# Designing a minibinder against GrpE

Our target is GrpE, the nucleotide exchange factor of the DnaK chaperone, here from the Parcubacteria group. The site is a mostly helical surface, with hydrophobic side chains interspersed with charged ones.

Here is the target sequence: MEEENNPEKARENSDPEEKLAECERQKHEYLSGWQRARADFLNYKKEEMERIRGFIAYSTEELFLKLLPILDSFERAEKAVPANSTDECVKGVLNIKSLLRDFLRQEGIVEIQTSGCKFDPNFHEAVDEEERAGAESGTIVEEVQKGYTINGRVLRPAKIKVAK

And here is our starting design, an 88-residue minibinder: MKPFERIIDIQRVVQMLLKQLLELEKGLARMIDKDEDDGPDGPDDDDDDDDDGPSDDVIIILEEIIEQIVDVLKDFLDRVDDADEHDR

The predicted pose of the binder on its target:
């Protein structure tokens, strides 16, 4: 439809071959543009997915880091409750602590082992030294604050006392 | 392949925890309100330290801990919702 007879054309209006060549040129131009646009969109989509994945990982880890001090407060408050309490509110609070620990474990967050372990600076923070009969030097004798890993990576080191 | 499936599962657990925590918070508030101050004032003064129920101070501390958890969980849900709104 866009072909018009033009009496001043230097080119041949022998249209079938020239129309075909022009059509093929336009086809290649549009295909190249489409391929570039598609590649740009796929790259944008890939970059956006990585950004979202990073945000999710950061937000999830921040949630867990904020929950850890609250678990510390639970343990402190638990010690203030009488050992043989049968109060349903106390039982409900202890159940919440268990639910939080189960939630953390489902997400790969586990407590760092300290009992019977030697001090390891990758997992533990020594806050004090103490002579303890029967304990080998460098052995953990007391856990002051629980530490946690997430899928093997240290989220918060355990604070401990080591034997001299 | 969907990065949102993991966050959706976490959101569901967080929402379930929030629901249970809010119910427990109401229960603790009822315990404080039901402190039965209209019990006879005279008989309470000498031998009630053997009451093995938690004191009002302990209940208040436990309620504060639950409120802190609720705040942390709500903040997480809000941040995730904000990320979804930016994709619209």
């Amino acid at each position: 439809m866009e072909e018009e007879n033009n009496p001043e054309k230097a080119r041949e209006n022998s249209d079938p071959e020239e129309k075909l060549a022009e059509c093929e040129r336009q086809k290649h131009e549009y295909l190249s543009g489409w391929q570039r646009a598609r590649a740009d969109f796929l790259n944008y989509k890939k970059e956006e997915m990585e950004r979202i994945r990073g945000f999710i990982a950061y937000s999830t880890e921040e949630l867990f880091l904020k929950l850890l001090p609250i678990l510390d407060s639970f343990e402190r408050a638990e010690k203030a409750v009488p050992a043989n309490s049968t109060d349903e509110c106390v039982k409900g609070v202890l159940n919440i602590k268990s639910l939080l620990r189960d939630f953390l474990r489902q997400e790969g967050i586990v407590e760092i082992q300290t009992s019977g372990c030697k001090f390891d600076p990758n997992f533990h923070e020594a806050v004090d030294e103490e002579e303890r009969a029967g304990a080998e030097s460098g052995t953990i004798v007391e856990e002051v604050q629980k530490g946690y890993t997430i899928n093997g990576r240290v989220l918060r080191p355990a604070k401990i006392k080591v034997a001299k | 392949m969907k990065p949102f499936e993991r966050i959706i599962d976490i959101q569901r657990v967080v929402q379930m925890l929030l629901k249970q925590l809010l119910e427990l918070e109401k229960g603790l508030a009822r315990m404080i309100d039901k402190d039965e101050d209209d019990g006879p004032d005279g008989p309470d003064d000498d031998d009630d330290d053997d009451d093995d129920g938690p004191s009002d101070d302990v209940i208040i501390i436990l309620e504060e801990i639950i409120e802190q958890i609720v705040d942390v969980l709500k903040d997480f849900l809000d941040r995730v919702d904000d990320a979804d709104e930016h994709d619209r």

Every structure and binding effect here is predicted by computer, not measured. Substitutions are always in the binder, and each mutant is built on the running best and compared with it, beginning with the starting design.

## 1. Positions 10, 69 and 87

We begin with isoleucine 10 to lysine, isoleucine 69 to tyrosine and aspartate 87 to glutamate. Ile10 rests on target Phe103 and Glu107, Ile69 on target Ile70, Phe74 and Leu100, and Asp87 grazes target Ile52.

Predicted affinity falls. Lys10 forms a salt bridge with target Glu107 but leaves Phe103. Tyr69 adds target Leu67 and Ile96, while binder Gln68 loses target Ile70. The lost packing may outweigh the gains, though we cannot separate the substitutions.

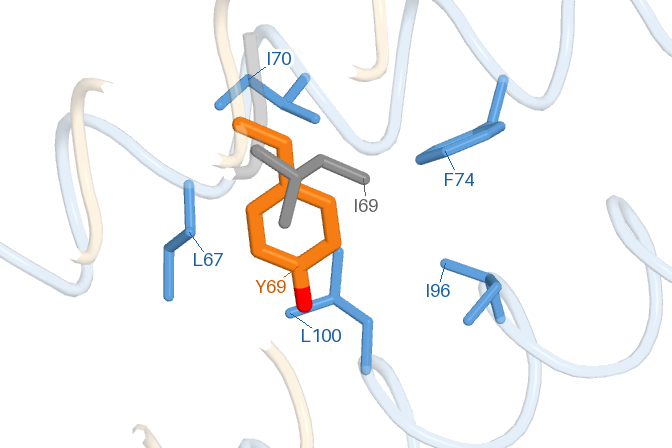
Isoleucine 69 to tyrosine, with the old side chain gray, the new one orange, and target Leu67, Ile70, Phe74, Ile96 and Leu100 blue. Throughout, dashed lines are the polar contacts of just the one model drawn; only those that persist from model to model count as bonds in the text.

## 2. Position 28

Next comes leucine 28 to tryptophan, in the binder's first helix, where the leucine lies against target Cys89.

Predicted affinity is about the same, so we keep leucine. Trp28 only brushes target Cys89, and the binder shifts, gaining contacts with target Leu63, Phe64 and Leu100 while losing others. These changes plausibly cancel.

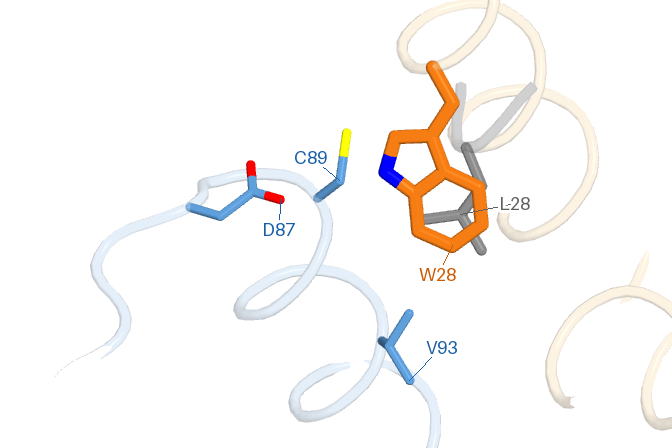
Leucine 28 to tryptophan near target Asp87, Cys89 and Val93, with the old binder superimposed on the new pose.

## 3. Positions 10, 66 and 87

This mutant combines isoleucine 10 to valine, isoleucine 66 to phenylalanine and aspartate 87 to methionine. Ile10 meets target Phe103 and Glu107, Ile66 meets target Val93, and Asp87 just reaches target Ile52.

Predicted affinity is far lower, and no reliable bound arrangement emerges. Valine may leave a gap, or phenylalanine may crowd the interface.

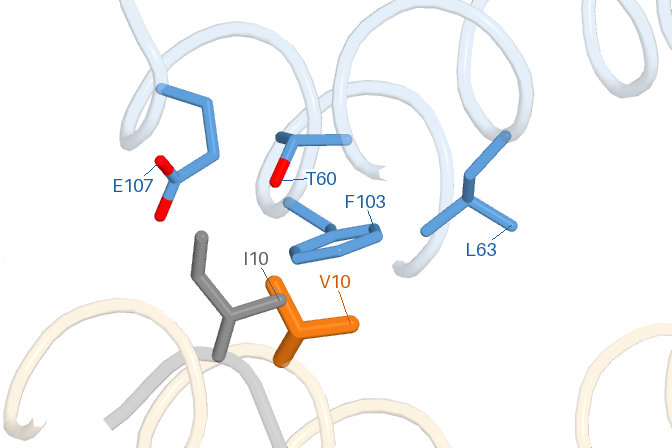
Isoleucine 10 to valine, placed in the earlier pose beside target Thr60, Leu63, Phe103 and Glu107.

## 4. Position 27

Now consider glycine 27 to phenylalanine. The glycine makes only glancing contact with target Cys89.

The substitution is predicted to weaken binding, and the binder's placement becomes uncertain. A large ring may be hard to accommodate here, but we have no contacts to explain the loss.

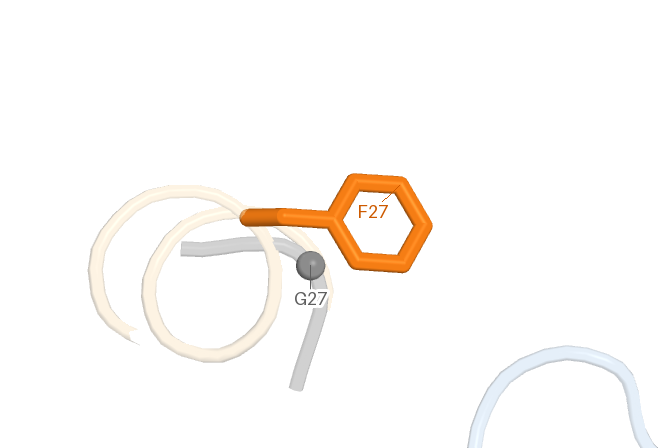
Glycine 27 to phenylalanine, with no target residue close enough to draw.

## 5. Positions 21, 24 and 28

Here we have leucine 21 to tyrosine, leucine 24 to histidine and leucine 28 to tyrosine. These leucines line one face of the first helix, together covering target Ile96, Gly92 and Cys89.

Predicted affinity falls steeply, leaving no dependable model of the complex. Rigid rings bearing polar groups probably fit this nonpolar stretch less well than the leucines do.

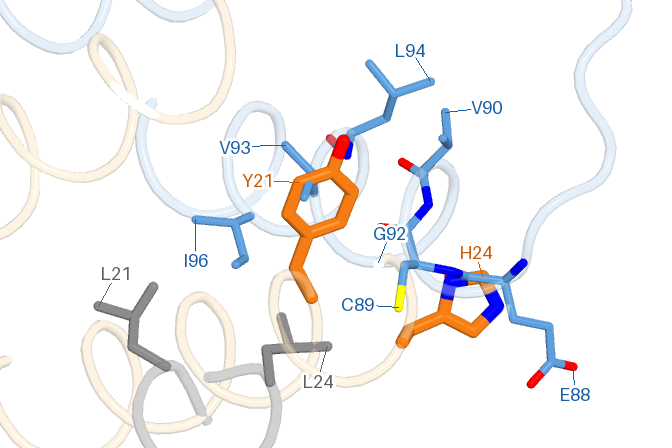
Leucine 21 to tyrosine and leucine 24 to histidine, placed in the earlier pose near target Cys89, Gly92, Val93 and Ile96.

## 6. Position 87

Take aspartate 87 to asparagine, near the binder's end, where the aspartate skims target Ile52.

Predicted affinity hardly moves, and aspartate stays. Asn87 makes the same faint contact, and binder Phe76 picks up target Thr60. The charge at this peripheral position seems to matter little.

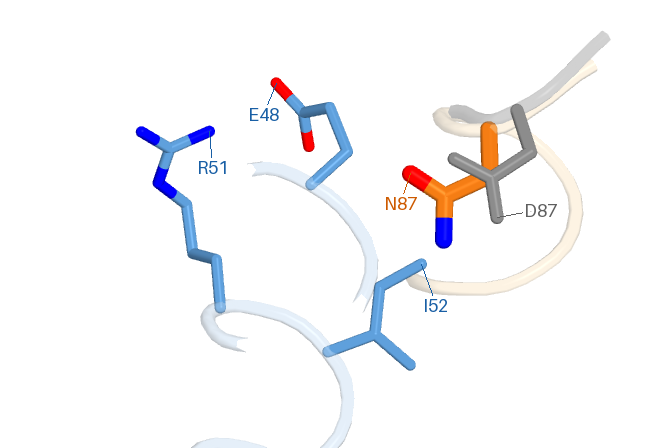
Aspartate 87 to asparagine beside target Glu48, Arg51 and Ile52.

## 7. Positions 13, 14 and 24

The substitutions are valine 13 to glutamate, valine 14 to glutamate and leucine 24 to arginine. Both valines touch target Phe103, and the leucine covers target Gly92 and Ile96.

Together they are predicted to weaken binding greatly, and the binder cannot be placed with confidence. The likely cost is stripping water from charged groups to press them against a hydrophobic surface.

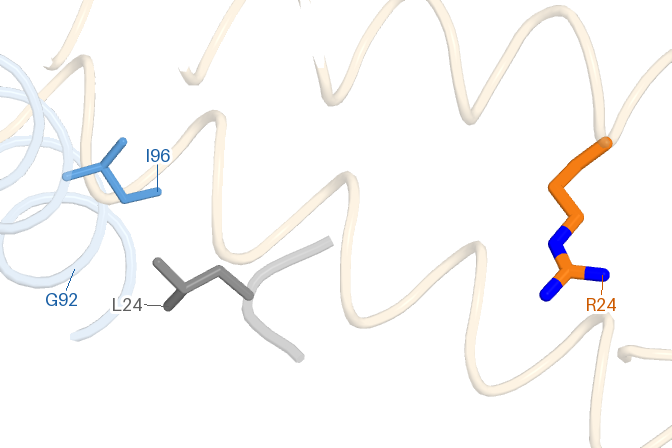
Leucine 24 to arginine, placed in the earlier pose against target Gly92 and Ile96.

## 8. Positions 17, 68 and 76

We turn to leucine 17 to isoleucine, glutamine 68 to aspartate and phenylalanine 76 to histidine. Leu17 contacts target Leu99 and Phe103, Gln68 target Ile70, and Phe76 target Ser59 and Leu63.

Predicted affinity is lower, with no trustworthy pose to inspect. Aspartate and histidine offer less nonpolar surface, and isoleucine branches closer to the backbone, so any of them could loosen the fit.

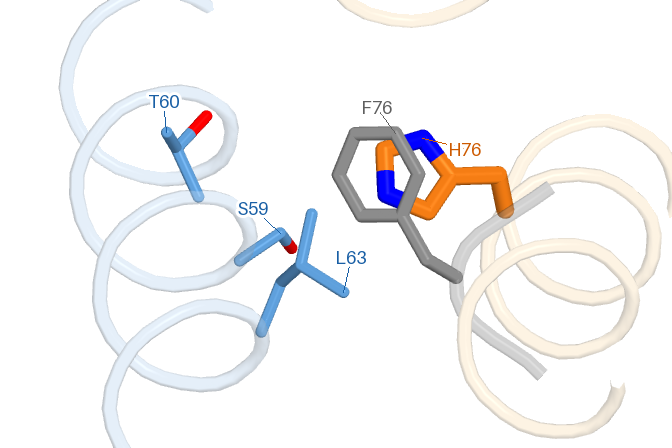
Phenylalanine 76 to histidine, placed in the earlier pose by target Ser59, Thr60 and Leu63.

## 9. Positions 4, 17 and 66

This mutant carries phenylalanine 4 to alanine, leucine 17 to tryptophan and isoleucine 66 to tyrosine. Phe4 leans on target Ile52, Leu17 on target Leu99 and Phe103, and Ile66 on target Val93.

We see a large fall in predicted affinity and no convincing docking. Perhaps the bigger rings hold the helices off the target while alanine gives up a contact.

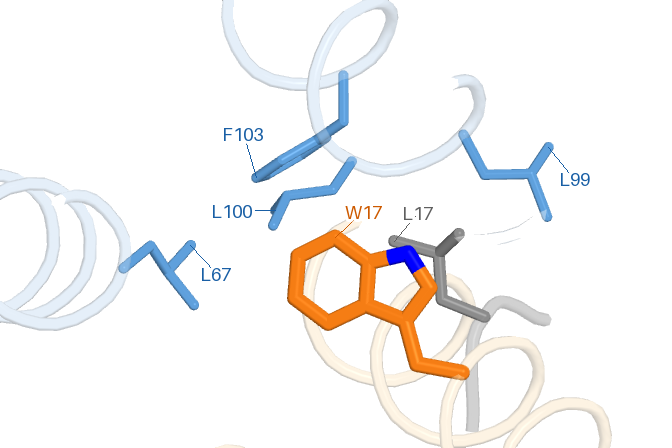
Leucine 17 to tryptophan among target Leu67, Leu99, Leu100 and Phe103.

## 10. Position 80

Next is valine 80 to methionine, in the binder's third helix. The valine has no consistent contact with the target.

Predicted affinity rises, and this mutant becomes the running best. Met80 settles against target Phe55. Its longer, flexible side chain probably spans a gap that valine cannot, and methionine generally pairs well with aromatic rings.

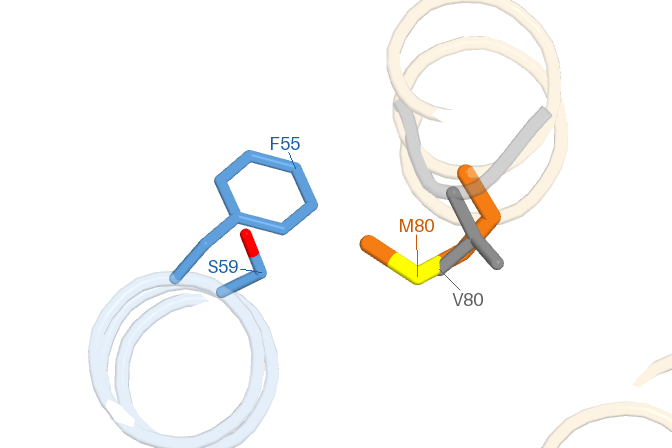
Valine 80 to methionine beside target Phe55 and Ser59.

## 11. Positions 20, 54 and 80

Now we have glutamine 20 to aspartate, proline 54 to phenylalanine and methionine 80 to isoleucine. Gln20 grazes target Ile96 and Leu99, the loop residue Pro54 sits on target Val90, and Met80 meets target Phe55.

Predicted affinity is much lower, and the binding geometry is unresolved. Isoleucine may lack methionine's reach, though an altered loop or a new charge near hydrophobic residues could also be responsible.

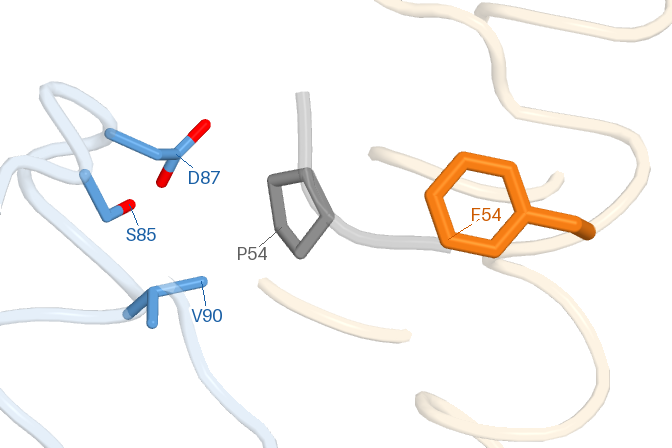
Proline 54 to phenylalanine, placed in the earlier pose near target Ser85, Asp87 and Val90.

## 12. Positions 10, 54 and 83

Consider isoleucine 10 to valine, proline 54 to tyrosine and alanine 83 to isoleucine. Ile10 touches target Phe103 and Glu107, Pro54 target Val90, and Ala83 target Phe55.

This combination is predicted to weaken binding. Val10 loses target Phe103, and Tyr54 moves to target Pro82. Ile83 still meets target Phe55, but binder Met80 no longer does. New contacts elsewhere apparently fail to compensate.

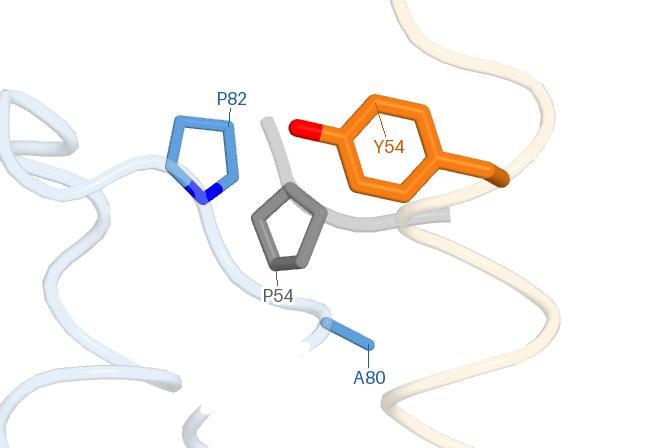
Proline 54 to tyrosine near target Ala80 and Pro82, with the old binder superimposed on the new pose.

## 13. Position 20

Here the only substitution is glutamine 20 to alanine. The glutamine lightly touches target Ile96 and Leu99.

Predicted affinity falls. Ala20 makes no lasting contact with the target, which suggests that even glutamine's marginal cover of this hydrophobic patch is useful.

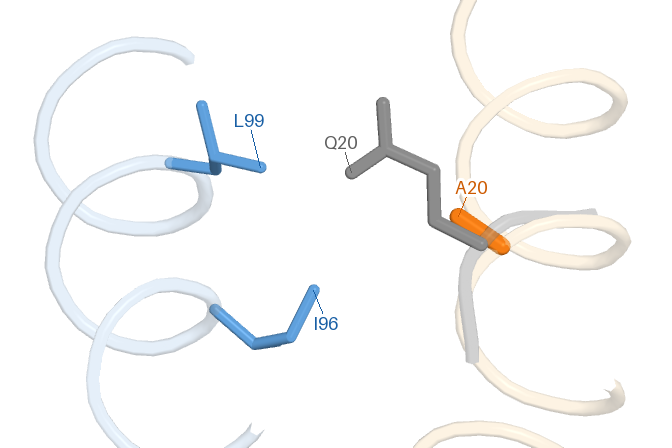
Glutamine 20 to alanine beside target Ile96 and Leu99.

## 14. Positions 21, 31 and 62

This mutant brings leucine 21 to methionine, methionine 31 to lysine and leucine 62 to methionine. Leu21 contacts target Ile96, Met31 lies against target Asp87, Cys89 and Val90, and Leu62 meets target Val93.

Predicted affinity is far higher, so all three join Met80 in the running best. Met21 adds target Phe74, Met62 adds target Cys89, and Lys31 forms a salt bridge with target Asp87. The binder also shifts, bringing its Ile10 onto target Phe64 and its Leu17 from target Leu99 to Leu100. Flexible packing and a complementary charge probably help, but the credit belongs to the set.

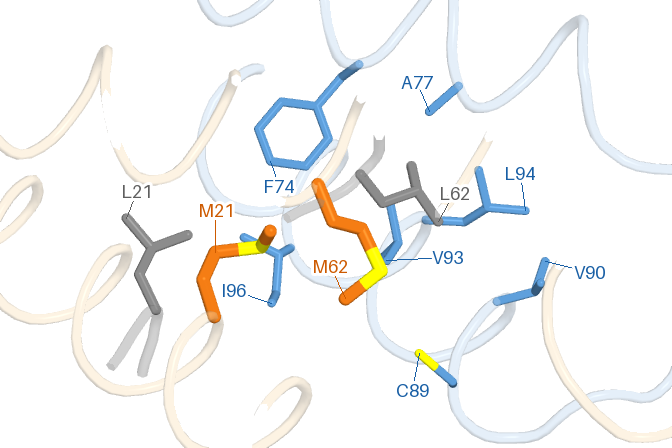
Leucine 62 to methionine and leucine 21 to methionine near target Phe74, Cys89, Val93 and Ile96.

## 15. Positions 14, 28 and 68

Next come valine 14 to arginine, leucine 28 to tryptophan and glutamine 68 to aspartate. Val14 now brushes target Leu67, Leu28 has no regular partner, and Gln68 rests on target Ile70 while hydrogen-bonding to Ser73.

Predicted affinity falls sharply. Arg14 finds no stable partner, Trp28 skims target Cys89, and Asp68 loses the hydrogen bond and most of its packing. In the shifted pose, the recently gained contacts with target Phe64, Phe74 and Leu100 disappear, which may explain much of the loss.

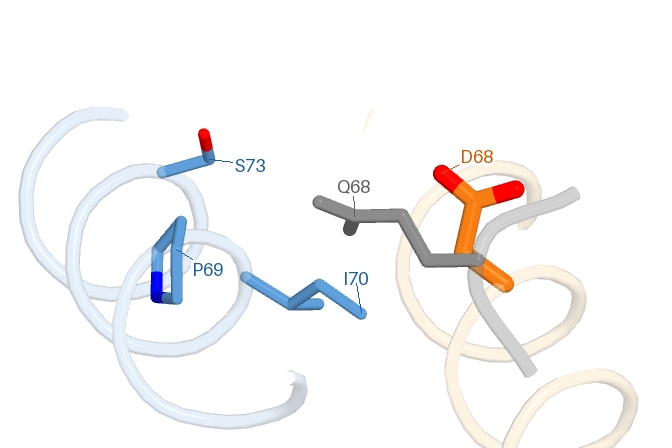
Glutamine 68 to aspartate beside target Pro69, Ile70 and Ser73.

## 16. Position 65

Now take isoleucine 65 to arginine. The isoleucine nestles against target Ser73 and Phe74.

This alone is predicted to weaken binding severely, and no credible pose remains. The position lies in the heart of the interface, where a long, charged side chain probably finds neither room nor enough water.

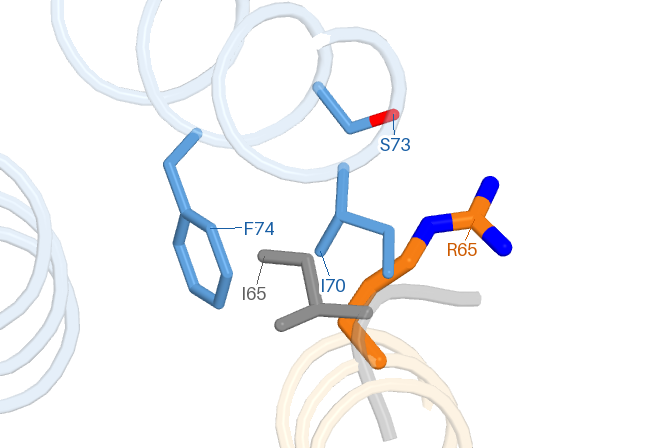
Isoleucine 65 to arginine near target Ile70, Ser73 and Phe74.

## 17. Positions 14, 28 and 53

Valine 14 to arginine and leucine 28 to tryptophan return, now with glycine 53 to arginine. Val14 grazes target Leu67, Leu28 has no consistent contact, and the Gly53 backbone hydrogen-bonds to target Asp87.

The result is much lower predicted affinity. Trp28 meets target Cys89, but neither new arginine engages steadily, and the hydrogen bond goes. The binder shifts, and its Met21 loses target Phe74 and Ile96. A new salt bridge from binder Arg30 to target Glu88 seems insufficient compensation.

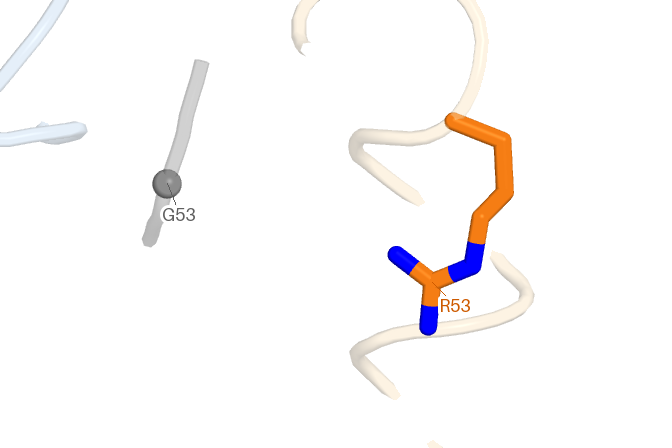
Glycine 53 to arginine, with the old binder superimposed on the new pose and no target residue near enough to draw.

## 18. Position 79

We come to arginine 79 to leucine. The arginine lies against target Ser59 and forms a salt bridge with target Glu62.

Predicted affinity is essentially unchanged, and arginine stays. Leu79 keeps target Ser59 and adds Phe55, while binder Asp75 gains a salt bridge with target Lys66. These gains appear to balance the lost charge pair.

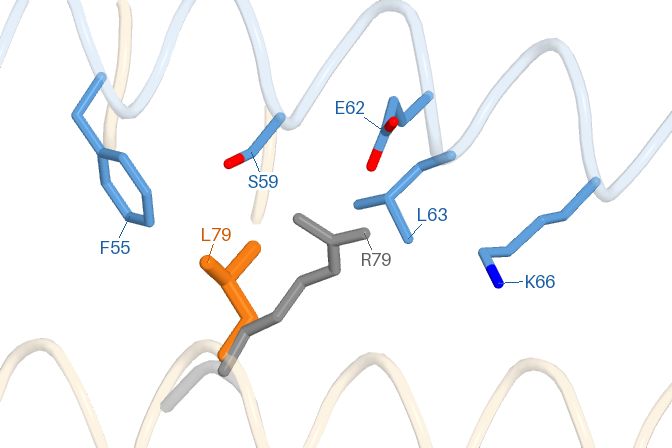
Arginine 79 to leucine among target Phe55, Ser59, Glu62, Leu63 and Lys66.

## What this target wants

The overall best is mutant 14, with far higher predicted affinity than the start. It carries leucine 21 to methionine, methionine 31 to lysine, leucine 62 to methionine and valine 80 to methionine.

Here is its sequence: MKPFERIIDIQRVVQMLLKQMLELEKGLARKIDKDEDDGPDGPDDDDDDDDDGPSDDVIIIMEEIIEQIVDVLKDFLDRMDDADEHDR

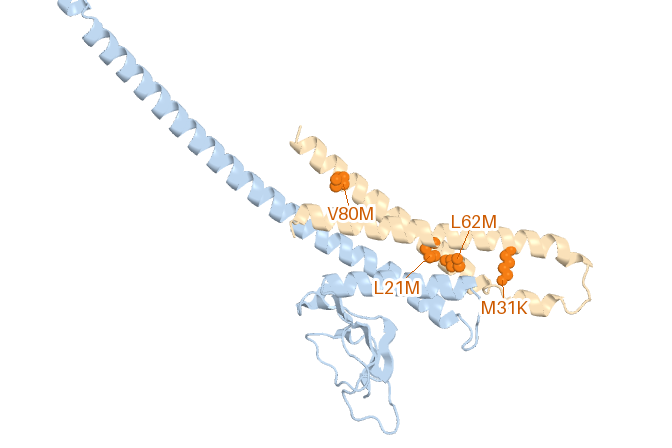
The final complex, with the target pale blue, the binder pale orange, and side chains that differ from the start as orange spheres.

The predictions favor two largely hydrophobic helical faces. On the first helix, binder Ile10, Val13, Leu17, Met21 and Leu24 cover target Phe64, Phe103, Leu100, Phe74 and Ile96. On the third, binder Met62, Ile65, Ile69, Val72 and Phe76 cover target Val93, Phe74, Ile70, Leu67 and Leu63. Aliphatic side chains, including flexible methionines, seem to suit most of this surface. Methionine is also favored at binder position 80, although its contact with target Phe55 is not a steady feature of the final complex.

Polar groups are favored where they have partners: binder Lys31 and the Gly53 backbone with target Asp87, binder Arg6 with target Glu107, and binder Gln68 with target Ser73. At binder position 20, glutamine is preferred to alanine. Binder positions 28, 79 and 87 each tolerate the one substitution tried there alone, without a predicted gain.

The predictions argue against arginine at binder position 65 and phenylalanine at 27. Less certainly, because those substitutions come in groups, they also discourage putting other charges on the hydrophobic faces, replacing their central aliphatic residues with bulky rings, or altering the binder's loop at Gly53 and Pro54.